# Designing a minibinder for MraZ, side chain by side chain

The target is the transcriptional regulator MraZ from Syntrophomonas wolfei subsp. wolfei.

Target sequence: MFLGEYQHSLDEKGRITIPAKFREEIGYKFVATKGLDNCIFLYPQDEWQLIEKKLRSLPFTRADVRSFVRFFFSGAAELDLDRQGRSVLPLNLREYAGIDRDVIIIGVGTRVEIWSTEKWTDYNENAQSSYEEIAENLVDLGI

Starting binder: SLSMEEKIEIAEDEFRNEMKRLKARLARARAANGGDKKEIRETENAMMQAGWILVMRILLIQDAQ

Modelled complex:
């Protein structure tokens, strides 16, 4: 199970250091793909295989949906973890995620997510402002 | 209450409707002045996001059974 938030920077070769707490579970080979909200999803190989197997076993009713799902999974990349716990992030994933150098790496249960630090900061600031507005409205109503 | 099959059909239909809109957006972006590269990239990223929404919905439907 992946938990926590870690700040890192890519090195000159585009390598990211995987947090030490994640390395045993992620494995020396793992899957990276384009994720929700323009971040990168990382999965252990066995977890990715389980997701793929589950989706292949479903009775999708439409052929075009089945074709897209196959294309969707074929876009994933297998990455390697080196002896120092680093992996090269492919340029296409960095471009998708808007990553230059600074990243936030988070554990989200069964997967790891890699975010641009700028996008992650924006995401958290927007969420915080929404909570503050809700709290002010409750106080104004005497709740 | 909806069956698993009905929930899957709804998710498929919503995905197909969104993908239809995104394919039209992509076609317009490719036609504009030799192609609007930023709009093409943003639309392709939105298509990937629609795919993940479908996948996540399907997995949640399966886990609820």
């Amino acid at each position: 199970m992946f938990l926590g938030e870690y700040q890192h920077s890519l090195d000159e070769k585009g390598r990211i250091t995987i947090p030490a707490k994640f390395r045993e579970e992620i494995g020396y080979k793992f899957v990276a793909t384009k994720g929700l909200d323009n971040c990168i999803f990382l999965y252990p190989q066995d977890e990715w295989q389980l997701i793929e197997k589950k989706l292949r076993s479903l009775p999708f009713t439409r052929a075009d949906v089945r074709s897209f799902v196959r294309f969707f999974f074929s876009g994933a990349a297998e990455l390697d973890l080196d002896r120092q716990g680093r992996s090269v992030l492919p340029l296409n994933l960095r471009e998708y995620a808007g990553i230059d150098r600074d990243v936030i790496i988070i554990g989200v249960g069964t997967r790891v997510e890699i975010w641009s630090t700028e996008k992650w900061t924006d995401y958290n600031e927007n969420a915080q402002s929404s909570y503050e507005e809700i709290a002010e409205n409750l106080v104004d109503l005497g709740i | 209450s909806l069956s698993m099959e009905e929930k899957i059909e709804i998710a498929e239909d919503e995905f197909r409707n969104e993908m239809k809109r995104l394919k039209a957006r992509l076609a317009r972006a490719r036609a504009a002045n030799g192609g609007d590269k930023k709009e093409i990239r943003e639309t392709e990223n939105a298509m990937m996001q629609a795919g993940w929404i479908l996948v996540m919905r399907i997995l949640l439907i399966q886990d609820a059974q």

Nothing here has been tested at the bench: all structures and effects on binding are computed predictions.

## L59->R

Problem: Each candidate is compared with the reference, the best design so far, which is initially the starting binder. What does L59->R do on the binder's second helix?

Solution: It is predicted to be damaging. Leucine rests against target I51 and K54. Arginine trades that packing for a salt bridge to target E47 and puts its positive charge near target K54, whose bridge to binder D63 disappears. The new ion pair apparently does not cover those costs, and L59 stays.

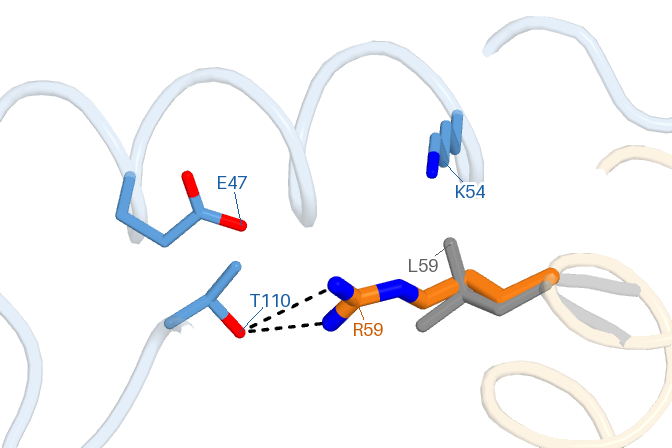
L59->R near target E47, K54 and T110, with the old binder laid onto the new pose, the old side chain gray, the new one orange and target residues blue. Dashes in these pictures mark polar contacts in a single prediction; the discussion ignores those that don't recur across predictions.

## R16->F

Problem: How does the first helix respond to an aromatic ring, with R16->F?

Solution: The result is a predicted loss. Phenylalanine touches target R62, D64 and V65, as arginine does, and removes a positive charge beside R62. However, it cannot replace the salt bridge to D64, and leaving that acid without its polar partner may be the problem. The change is dropped.

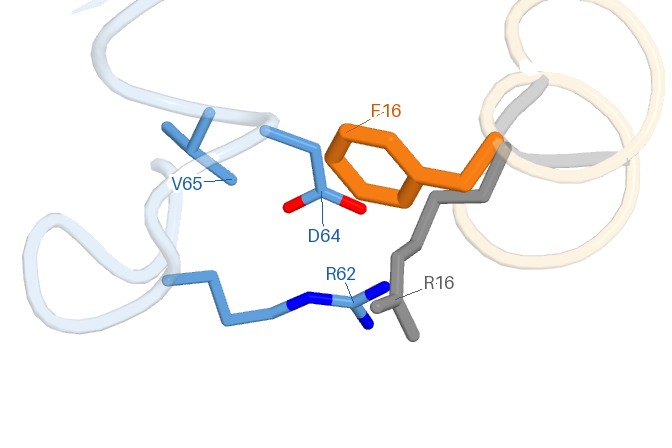
R16->F beside target R62, D64 and V65, with the old binder laid onto the new pose.

## N45->Y and L54->K

Problem: What happens when the second helix takes both N45->Y and L54->K?

Solution: The pair is predicted to be severely damaging and is discarded. In the reference, binder N45 lies against target Y96, while binder L54 only grazes target V65 and V69. The candidate cannot be placed reliably on the target. Extra bulk at 45 or a charge near the valines could be responsible, but the two cannot be separated.

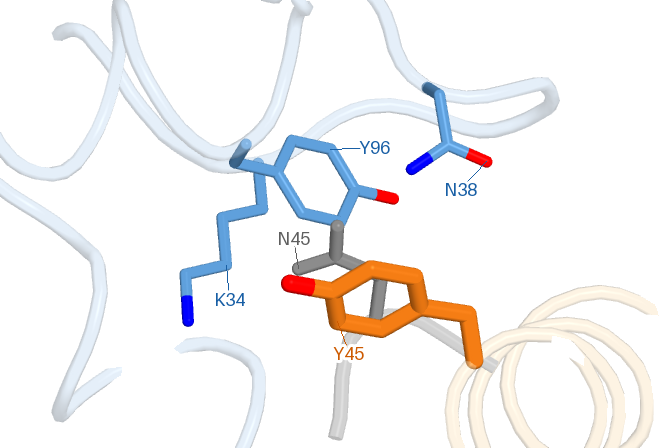
N45->Y with target K34, N38 and Y96.

## R16->H

Problem: How does a smaller, polar ring fare, with R16->H?

Solution: This brings a predicted gain, and the candidate becomes the reference. Histidine still touches target R62 and replaces the salt bridge to target D64 with a hydrogen bond. Being mostly neutral, it plausibly avoids arginine's repulsion while keeping the polar link that phenylalanine lacks. Elsewhere, binder I8 now reaches target L58 and F60.

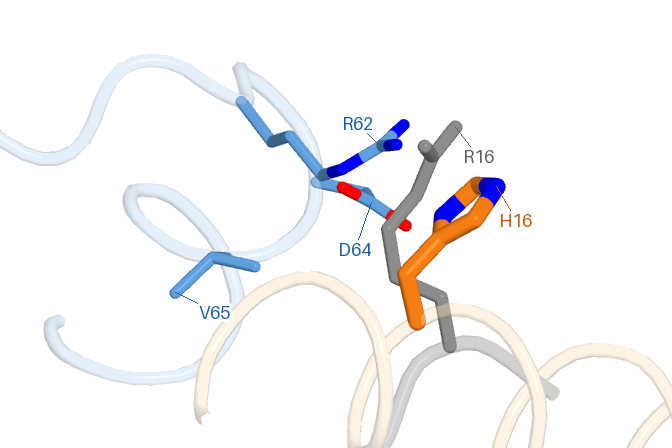
R16->H beside target R62, D64 and V65.

## Q62->M

Problem: What does Q62->M do near the end of the second helix?

Solution: It is predicted to be tolerated, with no clear benefit. Glutamine leans on target L58, and methionine touches both that residue and target K54. An added contact need not improve a design, and the reference keeps Q62.

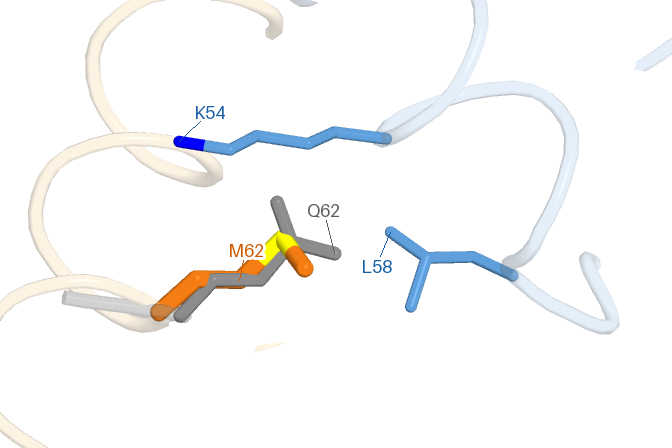
Q62->M next to target K54 and L58.

## W52->R

Problem: What follows from W52->R, midway along the second helix?

Solution: A large predicted loss follows. Tryptophan nestles among target T33, G35, L36, F41, Y43, W48 and F72, and hydrogen bonds to the backbone of target K34. With arginine, no trustworthy binding arrangement emerges. A flexible, charged chain is probably a poor substitute for a broad ring in this largely nonpolar pocket, and W52 remains.

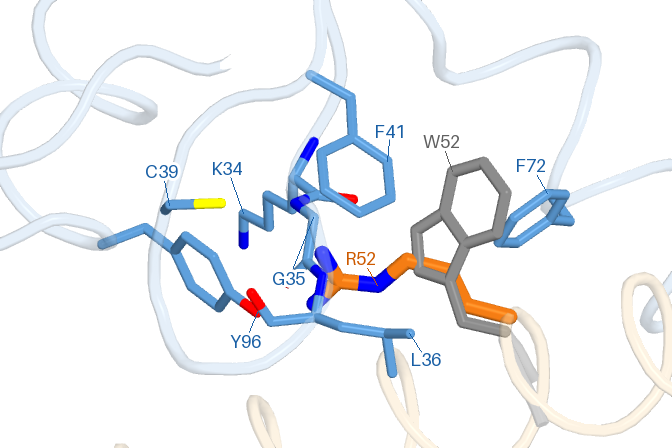
W52->R among target K34, L36, F41 and F72, with the candidate laid onto the reference pose.

## F15->V and I53->A

Problem: What is the effect of trimming a side chain on each helix, with F15->V and I53->A?

Solution: Together they are predicted to be damaging, so neither is kept. Binder F15 sits against target V65 and F68, whereas valine makes no lasting contact. Position 53 has no stable target partner before or after. The missing ring is the more visible suspect, although alanine could also affect the binder's own packing.

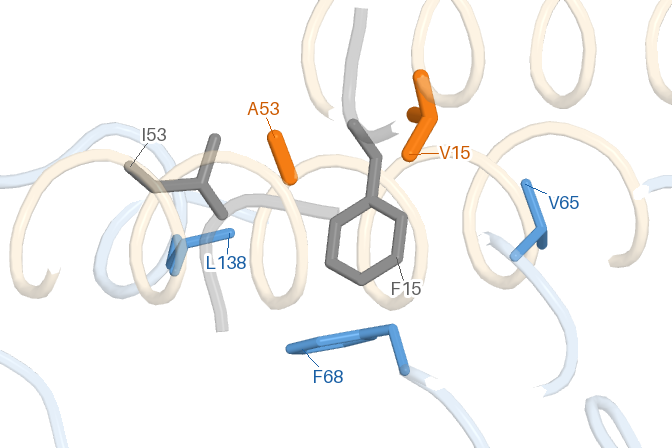
F15->V and I53->A with target V65, F68 and L138.

## Q49->H and V55->L

Problem: How does the second helix handle Q49->H together with V55->L?

Solution: This candidate shows a predicted loss and is set aside. Histidine settles against target L36, which glutamine only brushes, and leucine adds target F68 to valine's partners, target L55 and F72. Meanwhile, binder M19, M48 and W52 lose touch with target F68, F72 and W48, respectively. The local additions may disturb the wider fit, though neither change can be blamed alone.

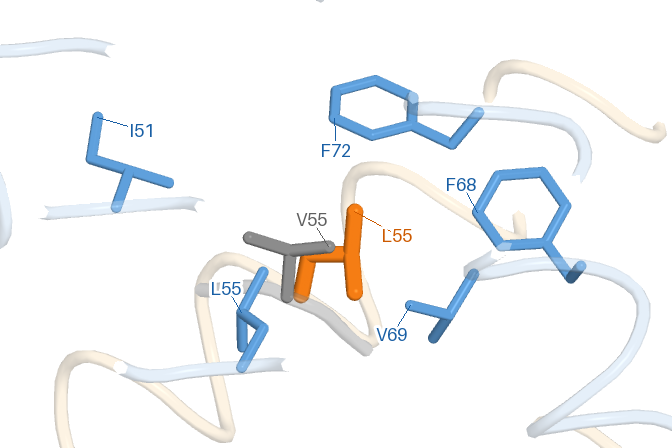
V55->L among target I51, L55, F68, V69 and F72.

## L54->F and M56->F

Problem: What do two phenylalanines, L54->F and M56->F, do to the second helix?

Solution: The pair is predicted to be advantageous, and both enter the reference. Where leucine merely skims target V65, binder F54 presses against target F60 and V65. Binder F56 keeps methionine's partners, target L36 and F41. Fuller coverage of nonpolar surface is a reasonable explanation, but the credit belongs to the pair.

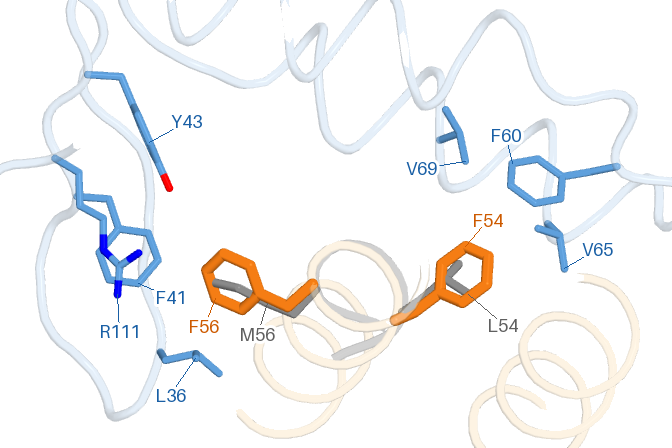
L54->F and M56->F with target L36, F41, F60 and V65.

## F56->Y

Problem: How much does one hydroxyl group matter, in F56->Y?

Solution: It is enough for a predicted loss. Tyrosine gives up the packing against target L36 and F41 and only brushes target L141. Binder Q49 also loses its hydrogen bond to the backbone of target D37. The polar tip seems ill suited to this greasy patch, and F56 stays.

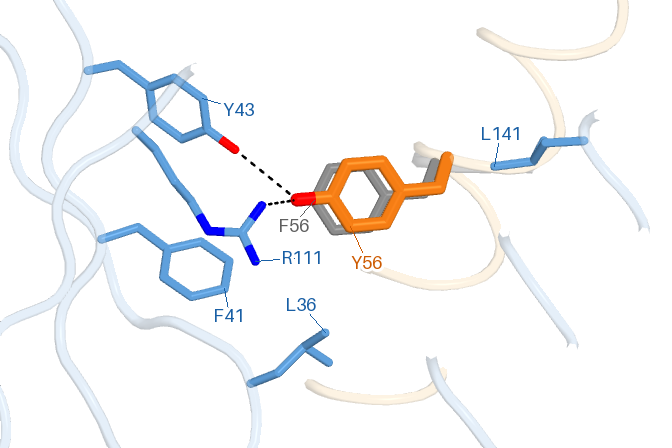
F56->Y near target L36, F41, Y43, R111 and L141.

## F54->M

Problem: What happens when F54->M exchanges a ring for a flexible nonpolar chain?

Solution: The predicted loss is large, so F54 is retained. Methionine holds on to target V65 but not F60, and binder I58 and L59 both lose target L55. This suggests that being hydrophobic is not enough here: the ring may both engage target F60 and help seat the neighboring turn of helix.

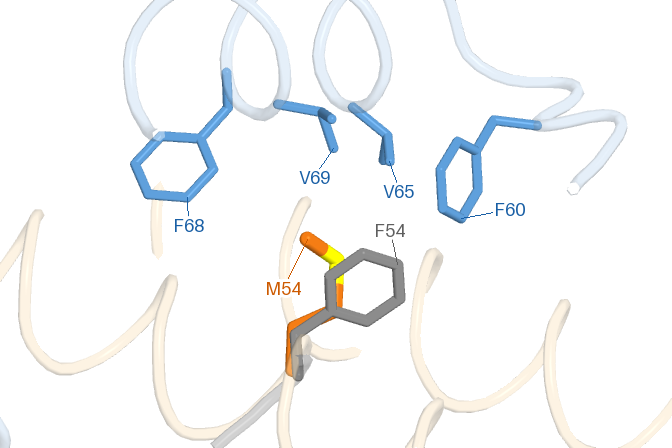
F54->M beside target F60, V65, F68 and V69.

## M48->V

Problem: How does a shorter, branched side chain fare on the second helix, with M48->V?

Solution: Valine is predicted to be advantageous and joins the reference. It keeps methionine's contact with target K34 and exchanges target F72 for Y96. Further along, binder F54 and V55 both pick up target F68. A compact residue may let the helix settle more snugly.

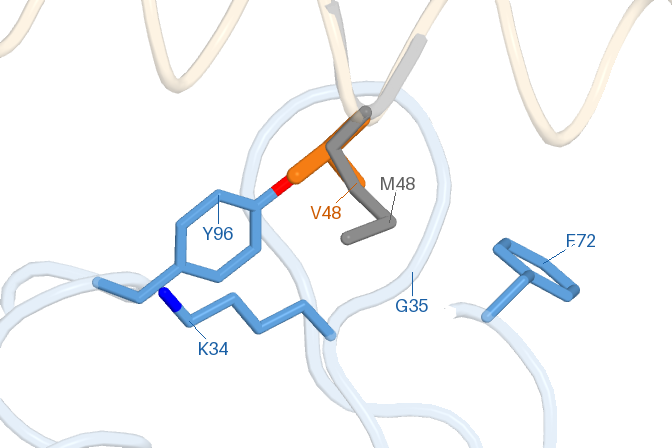
M48->V with target K34, G35, F72 and Y96.

## V48->E

Problem: What about an acid at the same position, V48->E?

Solution: It is predicted to be highly damaging, and V48 stays. Glutamate touches target K34 and Y96, as valine does, yet forms no salt bridge with the lysine. Binder Q49 loses a hydrogen bond to target D37, and binder V55 loses target F68. Partly burying an unpaired charge is a likely cost.

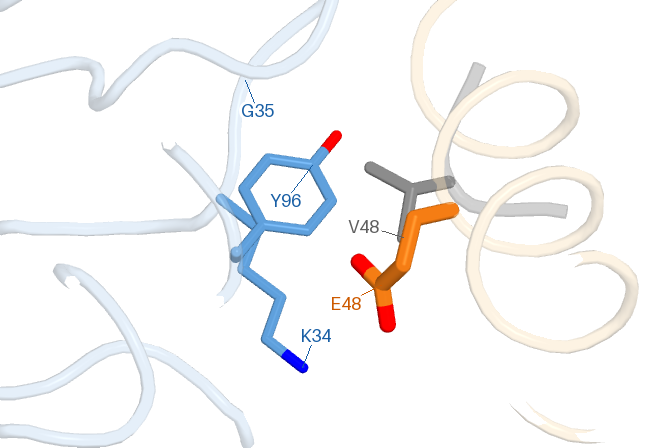
V48->E near target K34, G35 and Y96.

## D63->K

Problem: What comes of reversing a charge near the binder's C-terminus, with D63->K?

Solution: The prediction is essentially unchanged. Aspartate's salt bridge to target K54 disappears, and the new lysine finds no steady partner. That bridge appears to contribute little, as is common for ion pairs exposed to water. The reference keeps D63.

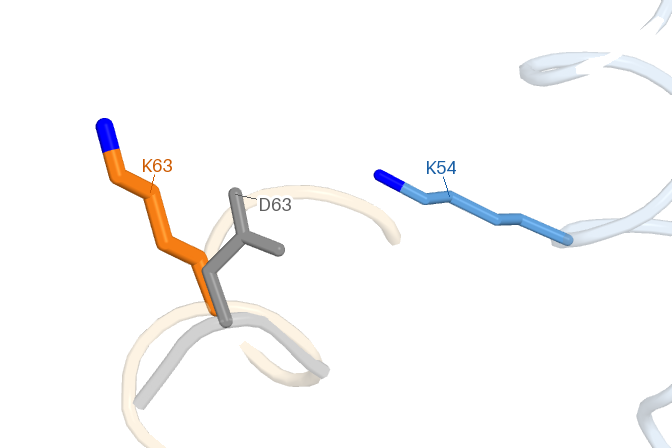
D63->K beside target K54.

## I58->L

Problem: Does the position of a side-chain branch matter on the second helix, in I58->L?

Solution: The swap is predicted to be tolerated, without displacing the reference. Leucine preserves isoleucine's contacts with target L55 and F60 and adds target L58, while other contacts come and go. Either nonpolar shape seems to serve this patch.

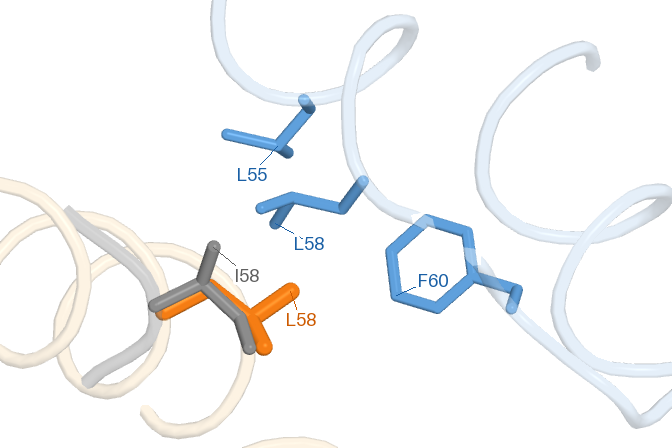
I58->L against target L55, L58 and F60.

## E12->Q and V55->K

Problem: What results from combining E12->Q on the first helix with V55->K on the second?

Solution: A heavy predicted loss rules the pair out. Binder E12 lies against target F60, R62 and V65 and hydrogen bonds to the backbone of target T61 and R62. Binder V55 meets target F68 and F72. The candidate's placement is too uncertain to read contacts from. Lysine among aromatic rings is a plausible culprit, but E12->Q may contribute.

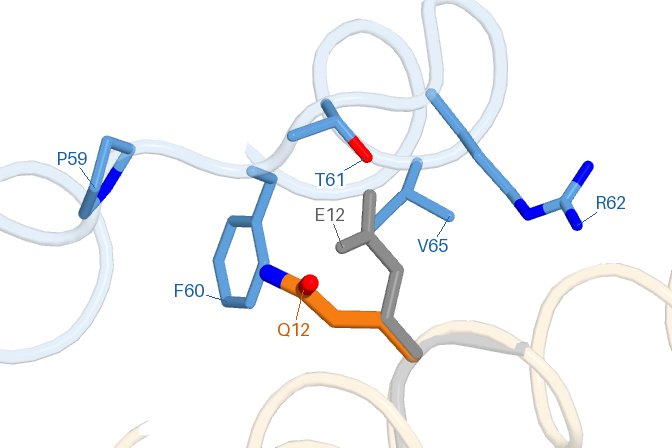
E12->Q near target F60, T61, R62 and V65, with the candidate laid onto the reference pose.

## F56->W

Problem: How does a larger ring system perform, with F56->W?

Solution: Tryptophan is predicted to be damaging and is not adopted. It retains target L36 but touches target R111 in place of F41. As with tyrosine, binder Q49 loses its bond to the backbone of target D37. Both results suggest that this site poorly accommodates rings larger than phenylalanine's.

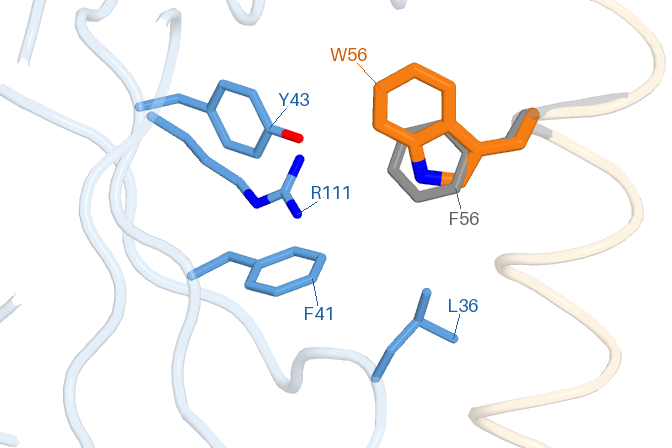
F56->W with target L36, F41, Y43 and R111.

## I58->E

Problem: What does a negative charge do on the second helix, with I58->E?

Solution: It produces a large predicted loss, so I58 stays. Isoleucine covers target L55 and F60, whereas glutamate holds no consistent contact. Binder I8 also lets go of target L58 and F60. Since leucine is tolerated here, the likely requirement is a nonpolar side chain.

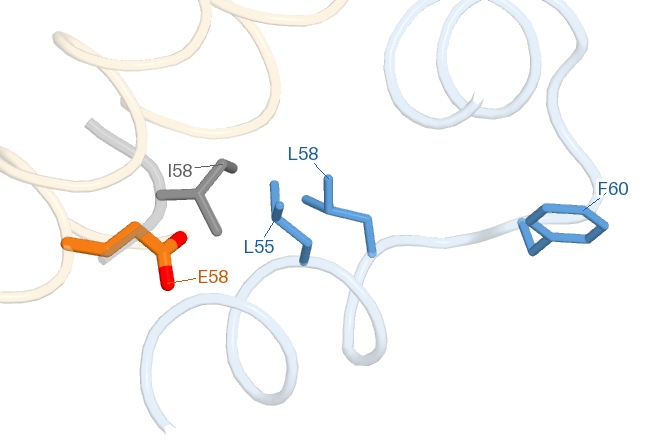
I58->E beside target L55, L58 and F60.

## R16->H, M48->V, L54->F and M56->F together

The best design overall is the M48->V candidate, which also carries R16->H, L54->F and M56->F. It shows a large predicted gain over the starting binder, and its interface is modelled with confidence.

Final binder: SLSMEEKIEIAEDEFHNEMKRLKARLARARAANGGDKKEIRETENAMVQAGWIFVFRILLIQDAQ

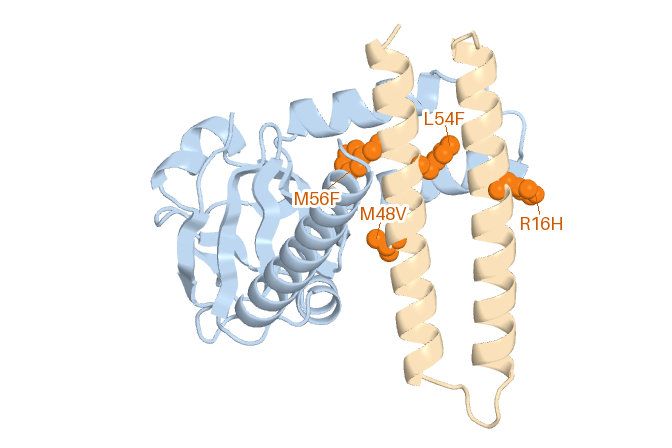
The whole final complex, with the target pale blue, the binder pale orange and side chains that differ from the start as orange spheres.

## What MraZ wants from a binder

The predictions favor a largely nonpolar second helix anchored by W52, which fills an aromatic pocket and bonds to the backbone of target K34. Around it, they favor compact valine at 48, phenylalanine at 54 against target F60, V65 and F68, and phenylalanine at 56 against target L36 and F41. Isoleucine or leucine suits position 58, and leucine suits 59.

On the first helix, they favor histidine at 16, probably because it bonds to target D64 without repelling target R62. Binder E12, F15, N45, Q49 and V55 also line the interface, but they change only in pairs, so their individual worth is uncertain. Positions 62 and 63 look more forgiving.

The predictions argue against the charged replacements at binder positions 48, 52, 58 and 59, methionine at 54, tyrosine or tryptophan at 56, and phenylalanine at 16. Overall, they favor side chains that match the size and polarity of their patch and leave their neighbors' contacts intact.